User: The target is a bacterial two-component response regulator.

Target sequence: MVKILLVEDNEMNRDMLKRRLFRKGYEVFIAVDGAEGVELAHSKMPDLILMDMSLPVMDGWEATRQIKADPKTKAIPVIALTAHAMAGDREKCLAAGCNDYDTKPVEFSRLLDKIEVCLKKATAP

Starting nanobody, numbered sequentially: QVQLQESGGGLVQAGGSLRLSCAASERTLSSYSMGWFRQGPGKEREFAAAIYKITGITYYADSVKGRFTISRDNDKNTVYLQMNSLKPDDTAVYYCAARKDPGSVSYLSPEAYDYWGQGTQVTVSS

Modelled complex:
């Protein structure tokens, strides 16, 4: 079972994405702030992380940097979820080490395609 | 089950320092993320500091950031709160708390913690 860590502080967004991913056969773990996201990346070792970048306690950019700096977790693909109109989001994604990004509000079919691409790259010989 | 016991509280003048210790009854403290909370006179229990069990990431309330440091020594089965530059507003009963498993409840909330110590009084005189 493919394990996805969803790091999102908004309850409605969290519940909606979890439900949809579960229907596609994914096991979903939830973190509600960036520091918990880093903690669960280590303890659950998910196959992919969906990281909302606007998080309390520790934002998603810093959480991603910490995940990518640690040899134990750096191989886990991270897809950033960012605000649609944010200038410089591509540069922030690259600097933090994100594997891809997508914009909010989330369009699920597009997100699912990006998830599949990232999962294939993570397991490619 | 873990039992927690705080020590190191007392009376200190403003600007001074104290180090609180929280000892666990079992050598399993490494299985817990730890927090310190405090309750001042007539106030609700509020978050002060936390340390995650696996990553060691620390987080502090804005009111103590830069002055307080949480740390852990798994060999001694103890968590510490180093409190520097103490102010009269830091006067409170300080509680150590342990959380075994992450959930949907934030480490900032007392509801996230499964086990609590009895508390130690810190009094900061002006």

All structures and binding effects here are computed, not measured.

The binder's K53, in CDR2, only grazes the target's E39. Is K53→D predicted to be harmful or helpful?

Reply: Harmful, apparently, and the variant has no reliable bound pose. An aspartate beside the target's E39 may bring like charges together. The starting design remains the parent sequence.

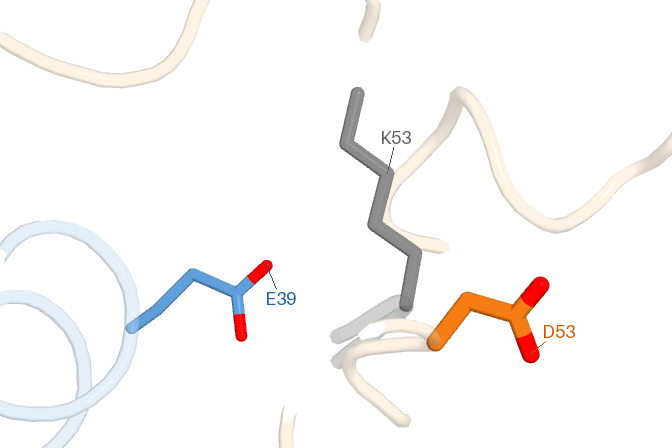
K53→D near the target's E39, with the old side chain gray, the new one orange and target residues blue. Dashes in these pictures mark polar contacts in a single prediction; the description keeps to bonds found in a majority of the models.

User: In CDR3, Y107 brushes the target's E36, and S109 makes no lasting contact. Up, down or flat: where does Y107→H/S109→R take predicted binding?

Reply: Up. H107 hydrogen-bonds to the target's D33, makes a backbone hydrogen bond to E36 and rests against V57. R109 finds no steady partner, though its charge may suit this acidic surface. Neither mutation can be credited alone, and both join the parent sequence.

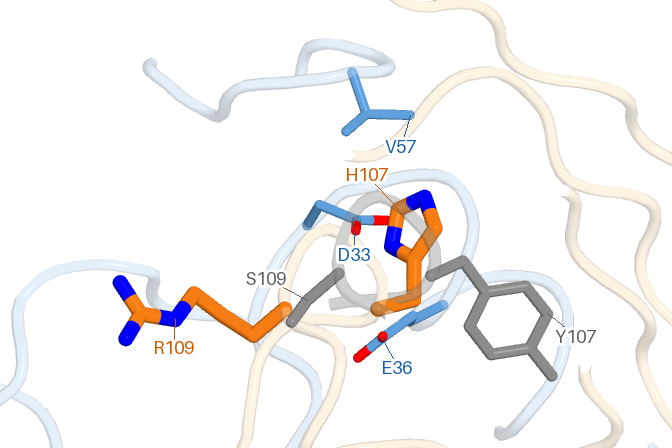
Y107→H/S109→R with the target's D33, E36 and V57.

User: CDR2's I54 lies against the target's E39, H42 and S43, with a backbone hydrogen bond to E39. CDR3's S106 skims the target's V32 and E36. Tell me whether I54→H/S106→D affects binding.

Reply: It seems to: predicted binding weakens sharply, leaving no dependable pose. Lost hydrophobic packing or added negative charge could be responsible. Neither mutation is kept.

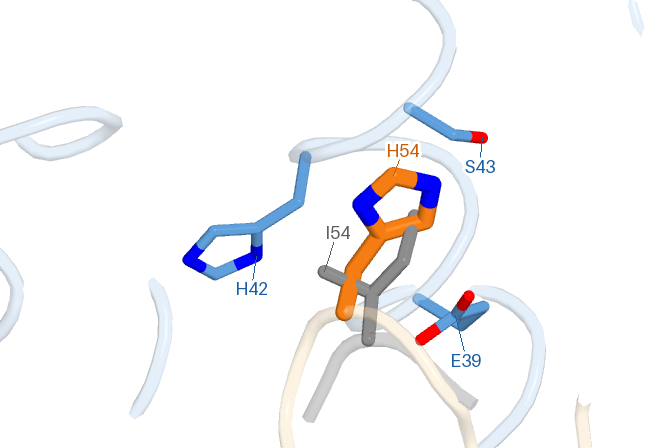
I54→H with the target's E39, H42 and S43.

User: CDR3's P102 sits against the target's E36 and L40. What's the verdict on P102→V?

Reply: Favourable: predicted binding improves greatly. V102 meets E39 and L40 on the target's helix. The binder's Y52 gains a hydrogen bond to the target's E36, its Y59 moves from the target's V57 to A35 and M58, and its I57 loses packing. Valine may fit the helix better or free the loop from proline's constraint. It enters the parent sequence.

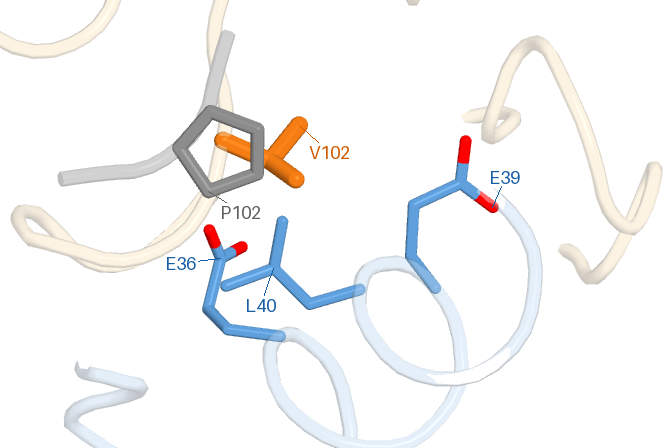
P102→V with the target's E36, E39 and L40.

User: CDR3's S104 lightly touches the target's I30 and V32. Is S104→I predicted to strengthen or weaken binding?

Reply: Predicted to weaken it considerably. I104 packs against the target's I30, but the binder's Y52 loses its hydrogen bond and Y59 slips back. The extra bulk may displace the binder, so serine stays.

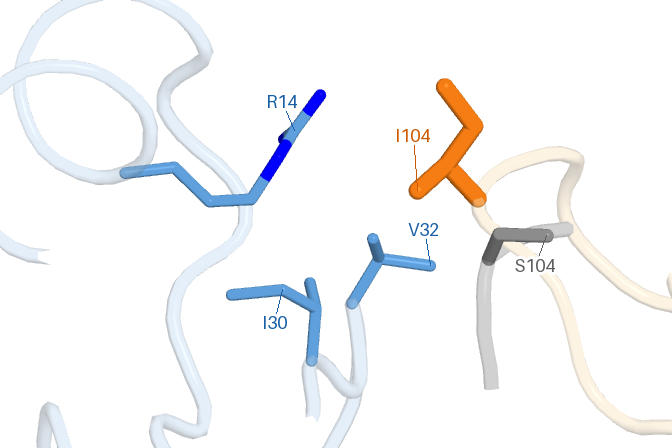
S104→I with the target's R14, I30 and V32.

User: CDR3's G103 hydrogen-bonds backbone to backbone with the target's V32 and has another backbone bond to E36. Is G103→S harmful or helpful?

Reply: Very harmful, by prediction. S103 loses both bonds and merely grazes the target's E36. A side chain probably prevents the close approach that glycine allows.

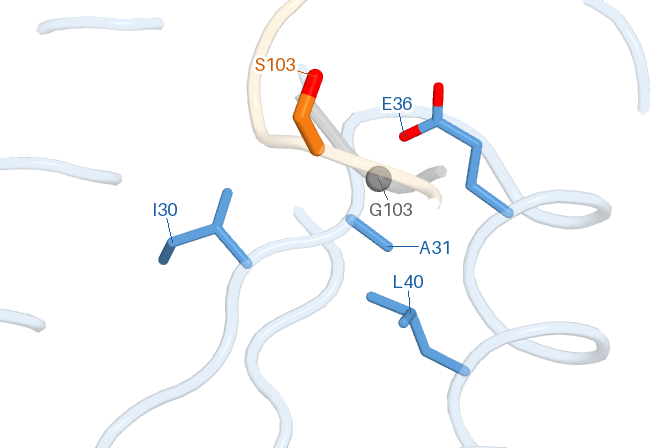
G103→S with the target's I30, A31, E36 and L40.

User: CDR2's T55 touches the target's V38, E39 and H42, with side-chain and backbone hydrogen bonds to E39. Up, down or flat for T55→S?

Reply: Flat: predicted binding is about the same. Serine keeps both bonds and the contact with the target's H42, suggesting that the hydroxyl matters more than threonine's methyl. The parent sequence keeps T55.

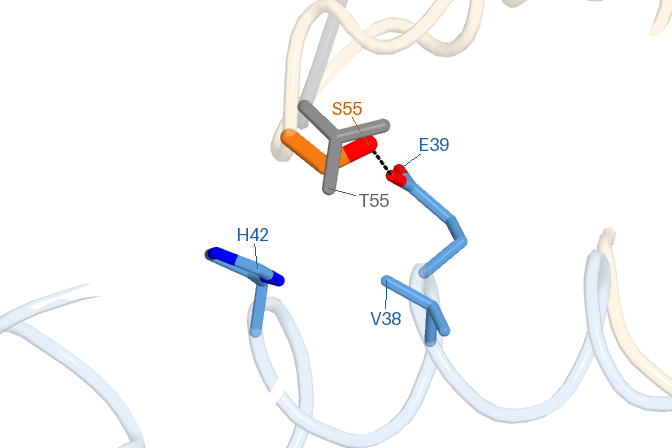
T55→S with the target's V38, E39 and H42.

User: Back to the binder's G103, with its backbone bonds to the target's V32 and E36. Does G103→D affect binding?

Reply: It seems to: modelled binding falls steeply. Both bonds vanish, and D103 only skims the target's F29, I30 and L40. Since neutral serine also hurts, size or backbone shape likely matters beyond charge. Glycine stays.

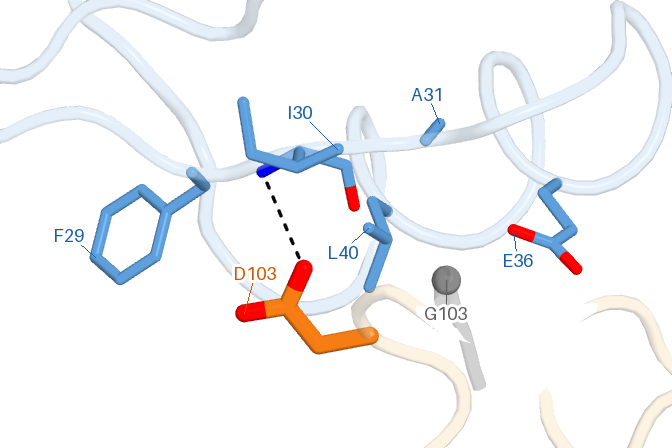
G103→D with the target's F29, I30, A31, E36 and L40.

User: The binder's V102 rests on the target's E39 and L40. What's the verdict on V102→A?

Reply: Unfavourable, with much weaker predicted binding. Alanine reaches the same residues, but the neighbouring G103 loses its bond to the target's V32. Valine's branched bulk seems to position the loop, so simply removing proline is not enough.

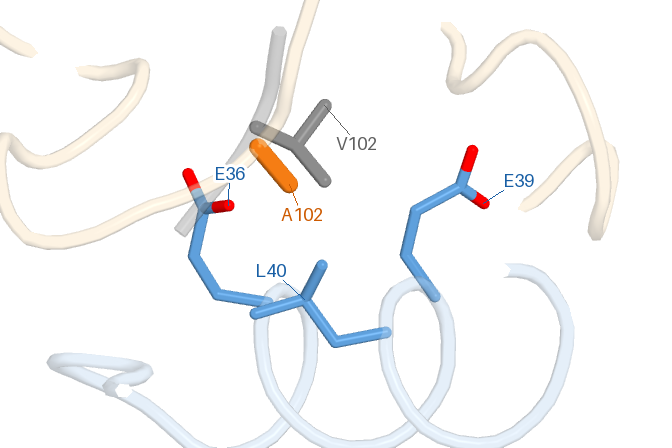
V102→A with the target's E36, E39 and L40.

User: CDR1's S33 scarcely reaches the target's E39, to which the binder's K53 now makes a backbone hydrogen bond. Is S33→L/K53→H predicted to strengthen or weaken binding?

Reply: Predicted to weaken it greatly. No reliable pose emerges, so contacts cannot show which mutation is responsible. Both are dropped.

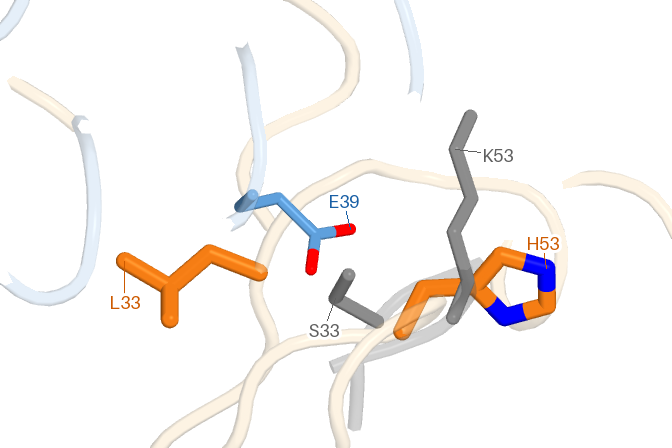
S33→L/K53→H with the target's E39.

User: At that same marginal contact with the target's E39, is the binder mutation S33→R harmful or helpful?

Reply: Very harmful, the prediction suggests, with no settled pose. Arginine could in principle pair with glutamate, but this position may lack room for a large side chain.

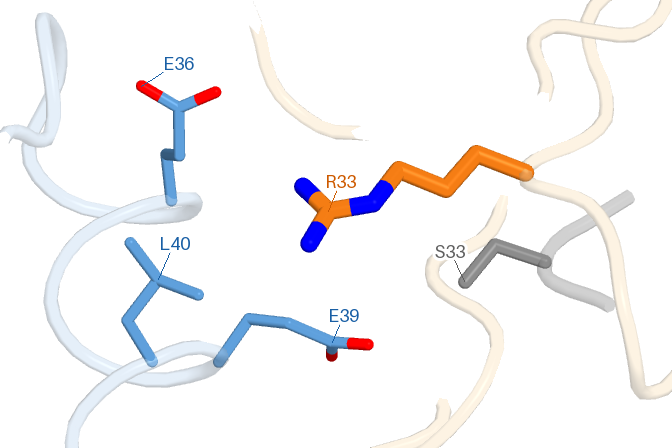
S33→R with the target's E36, E39 and L40.

User: In the parent sequence, H107 makes a backbone hydrogen bond to the target's E36. Does H107→L send binding up, down or nowhere?

Reply: Far down, as modelled. That bond survives, but the binder's Y52 and G103 lose hydrogen bonds to the target's E36 and V32, respectively. Histidine's polar ring may seat the loop on this acidic patch better than leucine does, and it stays.

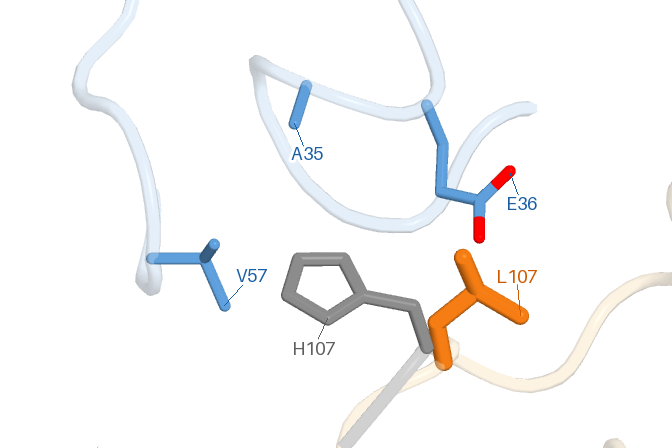
H107→L with the target's A35, E36 and V57.

User: The binder's I54 leans on the target's E39 and H42 and has a backbone bond to E39. Tell me whether I54→R affects binding.

Reply: It seems to: computed binding is much weaker, and the pose becomes uncertain. This spot probably prefers compact hydrophobic packing to a long charged side chain, despite the nearby glutamate.

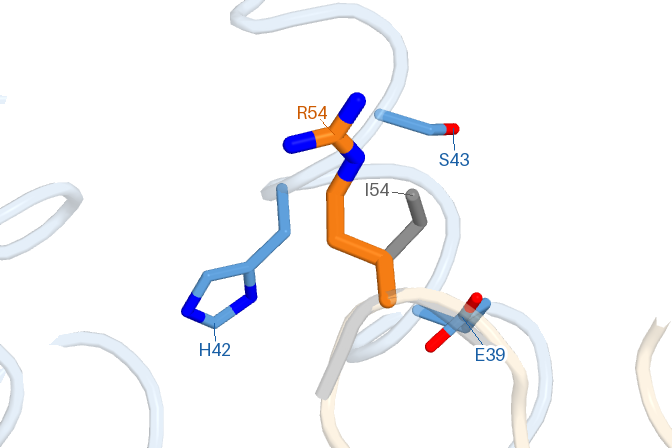
I54→R, overlaid on the parent's pose, with the target's E39, H42 and S43.

User: CDR2's I57 now only brushes the target's V38 and Q66. What's the verdict on I57→M?

Reply: Favourable: predicted binding improves. M57 packs against the target's Q66, and the binder's S106 gains a hydrogen bond to the target's D33. Longer, flexible methionine plausibly spans a gap that isoleucine leaves. It joins the parent sequence.

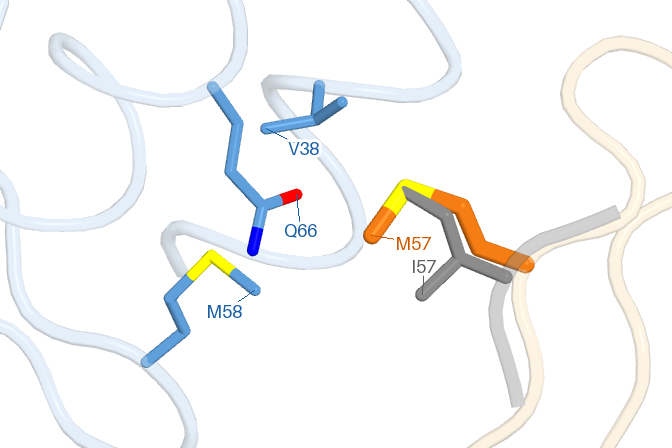
I57→M with the target's V38, M58 and Q66.

User: CDR2's Y59 lies on the target's A35 and M58. Is Y59→N predicted to strengthen or weaken binding?

Reply: Predicted to weaken it severely. N59 touches the target's V57 instead. Some contacts appear elsewhere, but the binder's M57 leaves the target's Q66, and its Y52 and G103 each lose a hydrogen bond. The aromatic ring likely braces this side of the interface, and it is retained.

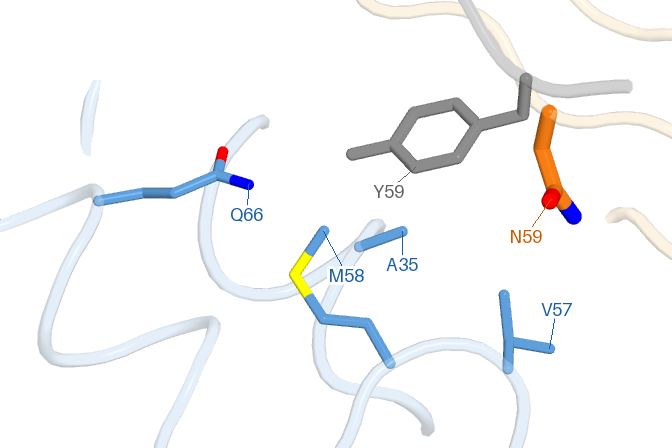
Y59→N with the target's A35, V57, M58 and Q66.

User: The binder's T55 still bonds twice to the target's E39 and touches V38 and H42. Is T55→Q harmful or helpful?

Reply: Strongly harmful in the prediction, with no trustworthy pose. Given that serine is tolerated, glutamine is probably too long to reproduce the hydroxyl's bond.

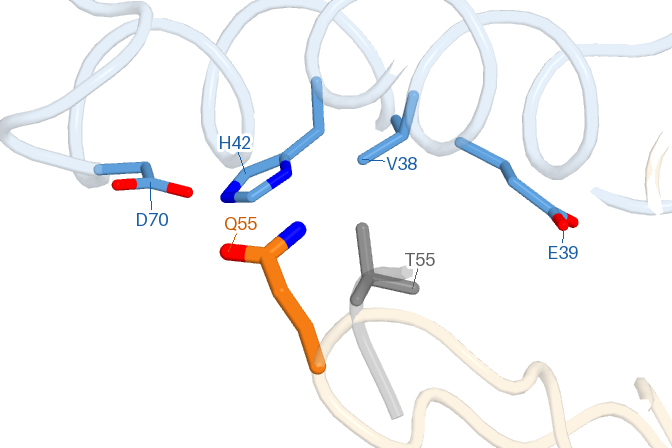
T55→Q with the target's V38, E39, H42 and D70.

User: CDR2's Y52 covers the target's A35, E36 and E39 and hydrogen-bonds to E36, while the binder's T55 holds E39. Up, down or flat for Y52→F/T55→R?

Reply: Down, by a large predicted margin. F52 still touches the target's E36 and E39 but lacks the bonding hydroxyl. R55 contacts the target's H42 and forms a salt bridge with D70, giving up both bonds to E39. The bridge apparently cannot offset these losses, though each mutation's share is unknown. Neither is kept.

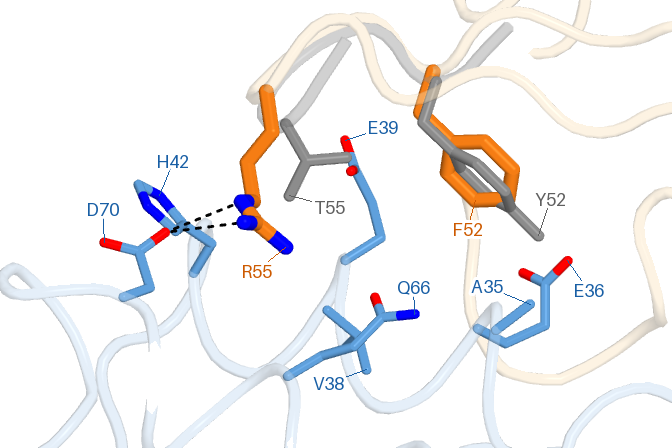
Y52→F/T55→R with target residues including E36, E39, H42 and D70.

User: Which design comes out best, and what does this target want from a binder?

Reply: The best carries I57→M/P102→V/Y107→H/S109→R. It is predicted to bind far better than the start, with a confidently modelled interface.

Final sequence: QVQLQESGGGLVQAGGSLRLSCAASERTLSSYSMGWFRQGPGKEREFAAAIYKITGMTYYADSVKGRFTISRDNDKNTVYLQMNSLKPDDTAVYYCAARKDVGSVSHLRPEAYDYWGQGTQVTVSS

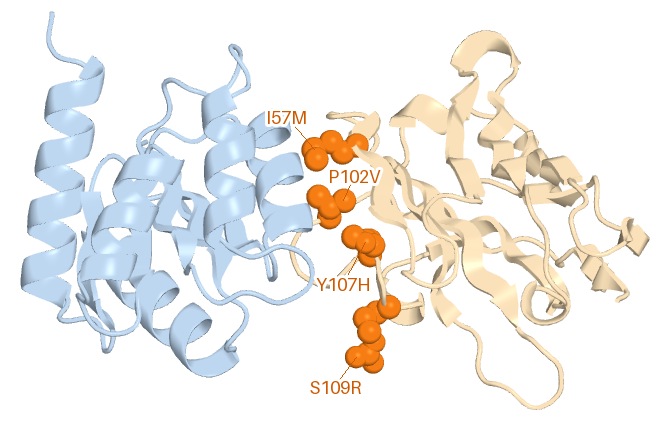
The final complex, with the target pale blue, the binder pale orange and mutated side chains as orange spheres.

The predictions favour a close fit around the target's helix bearing E36 and E39. In the binder's CDR2, that means tyrosine at 52 to bond with the target's E36, a compact hydrophobic residue at 54, and threonine or serine at 55 to bond with the target's E39. Methionine at 57 and tyrosine at 59 extend the packing to the target's Q66, A35 and M58.

In CDR3, they favour valine at 102, glycine at 103, a small residue at 104 and histidine at 107. The binder's R99 forms a salt bridge with the target's E36, its S106 bonds to the target's D33, and its L108 rests on the target's V57, though none is varied alone.

They disfavour bulk at binder positions 33, 55 and 104, a side chain at 103, aspartate at 53, and smaller residues at 59 and 102. Although the site is acidic, variants with arginine at 33, 54 or 55 all fare much worse in the predictions, so shape and well-placed hydrogen bonds appear to matter more than opposite charge alone.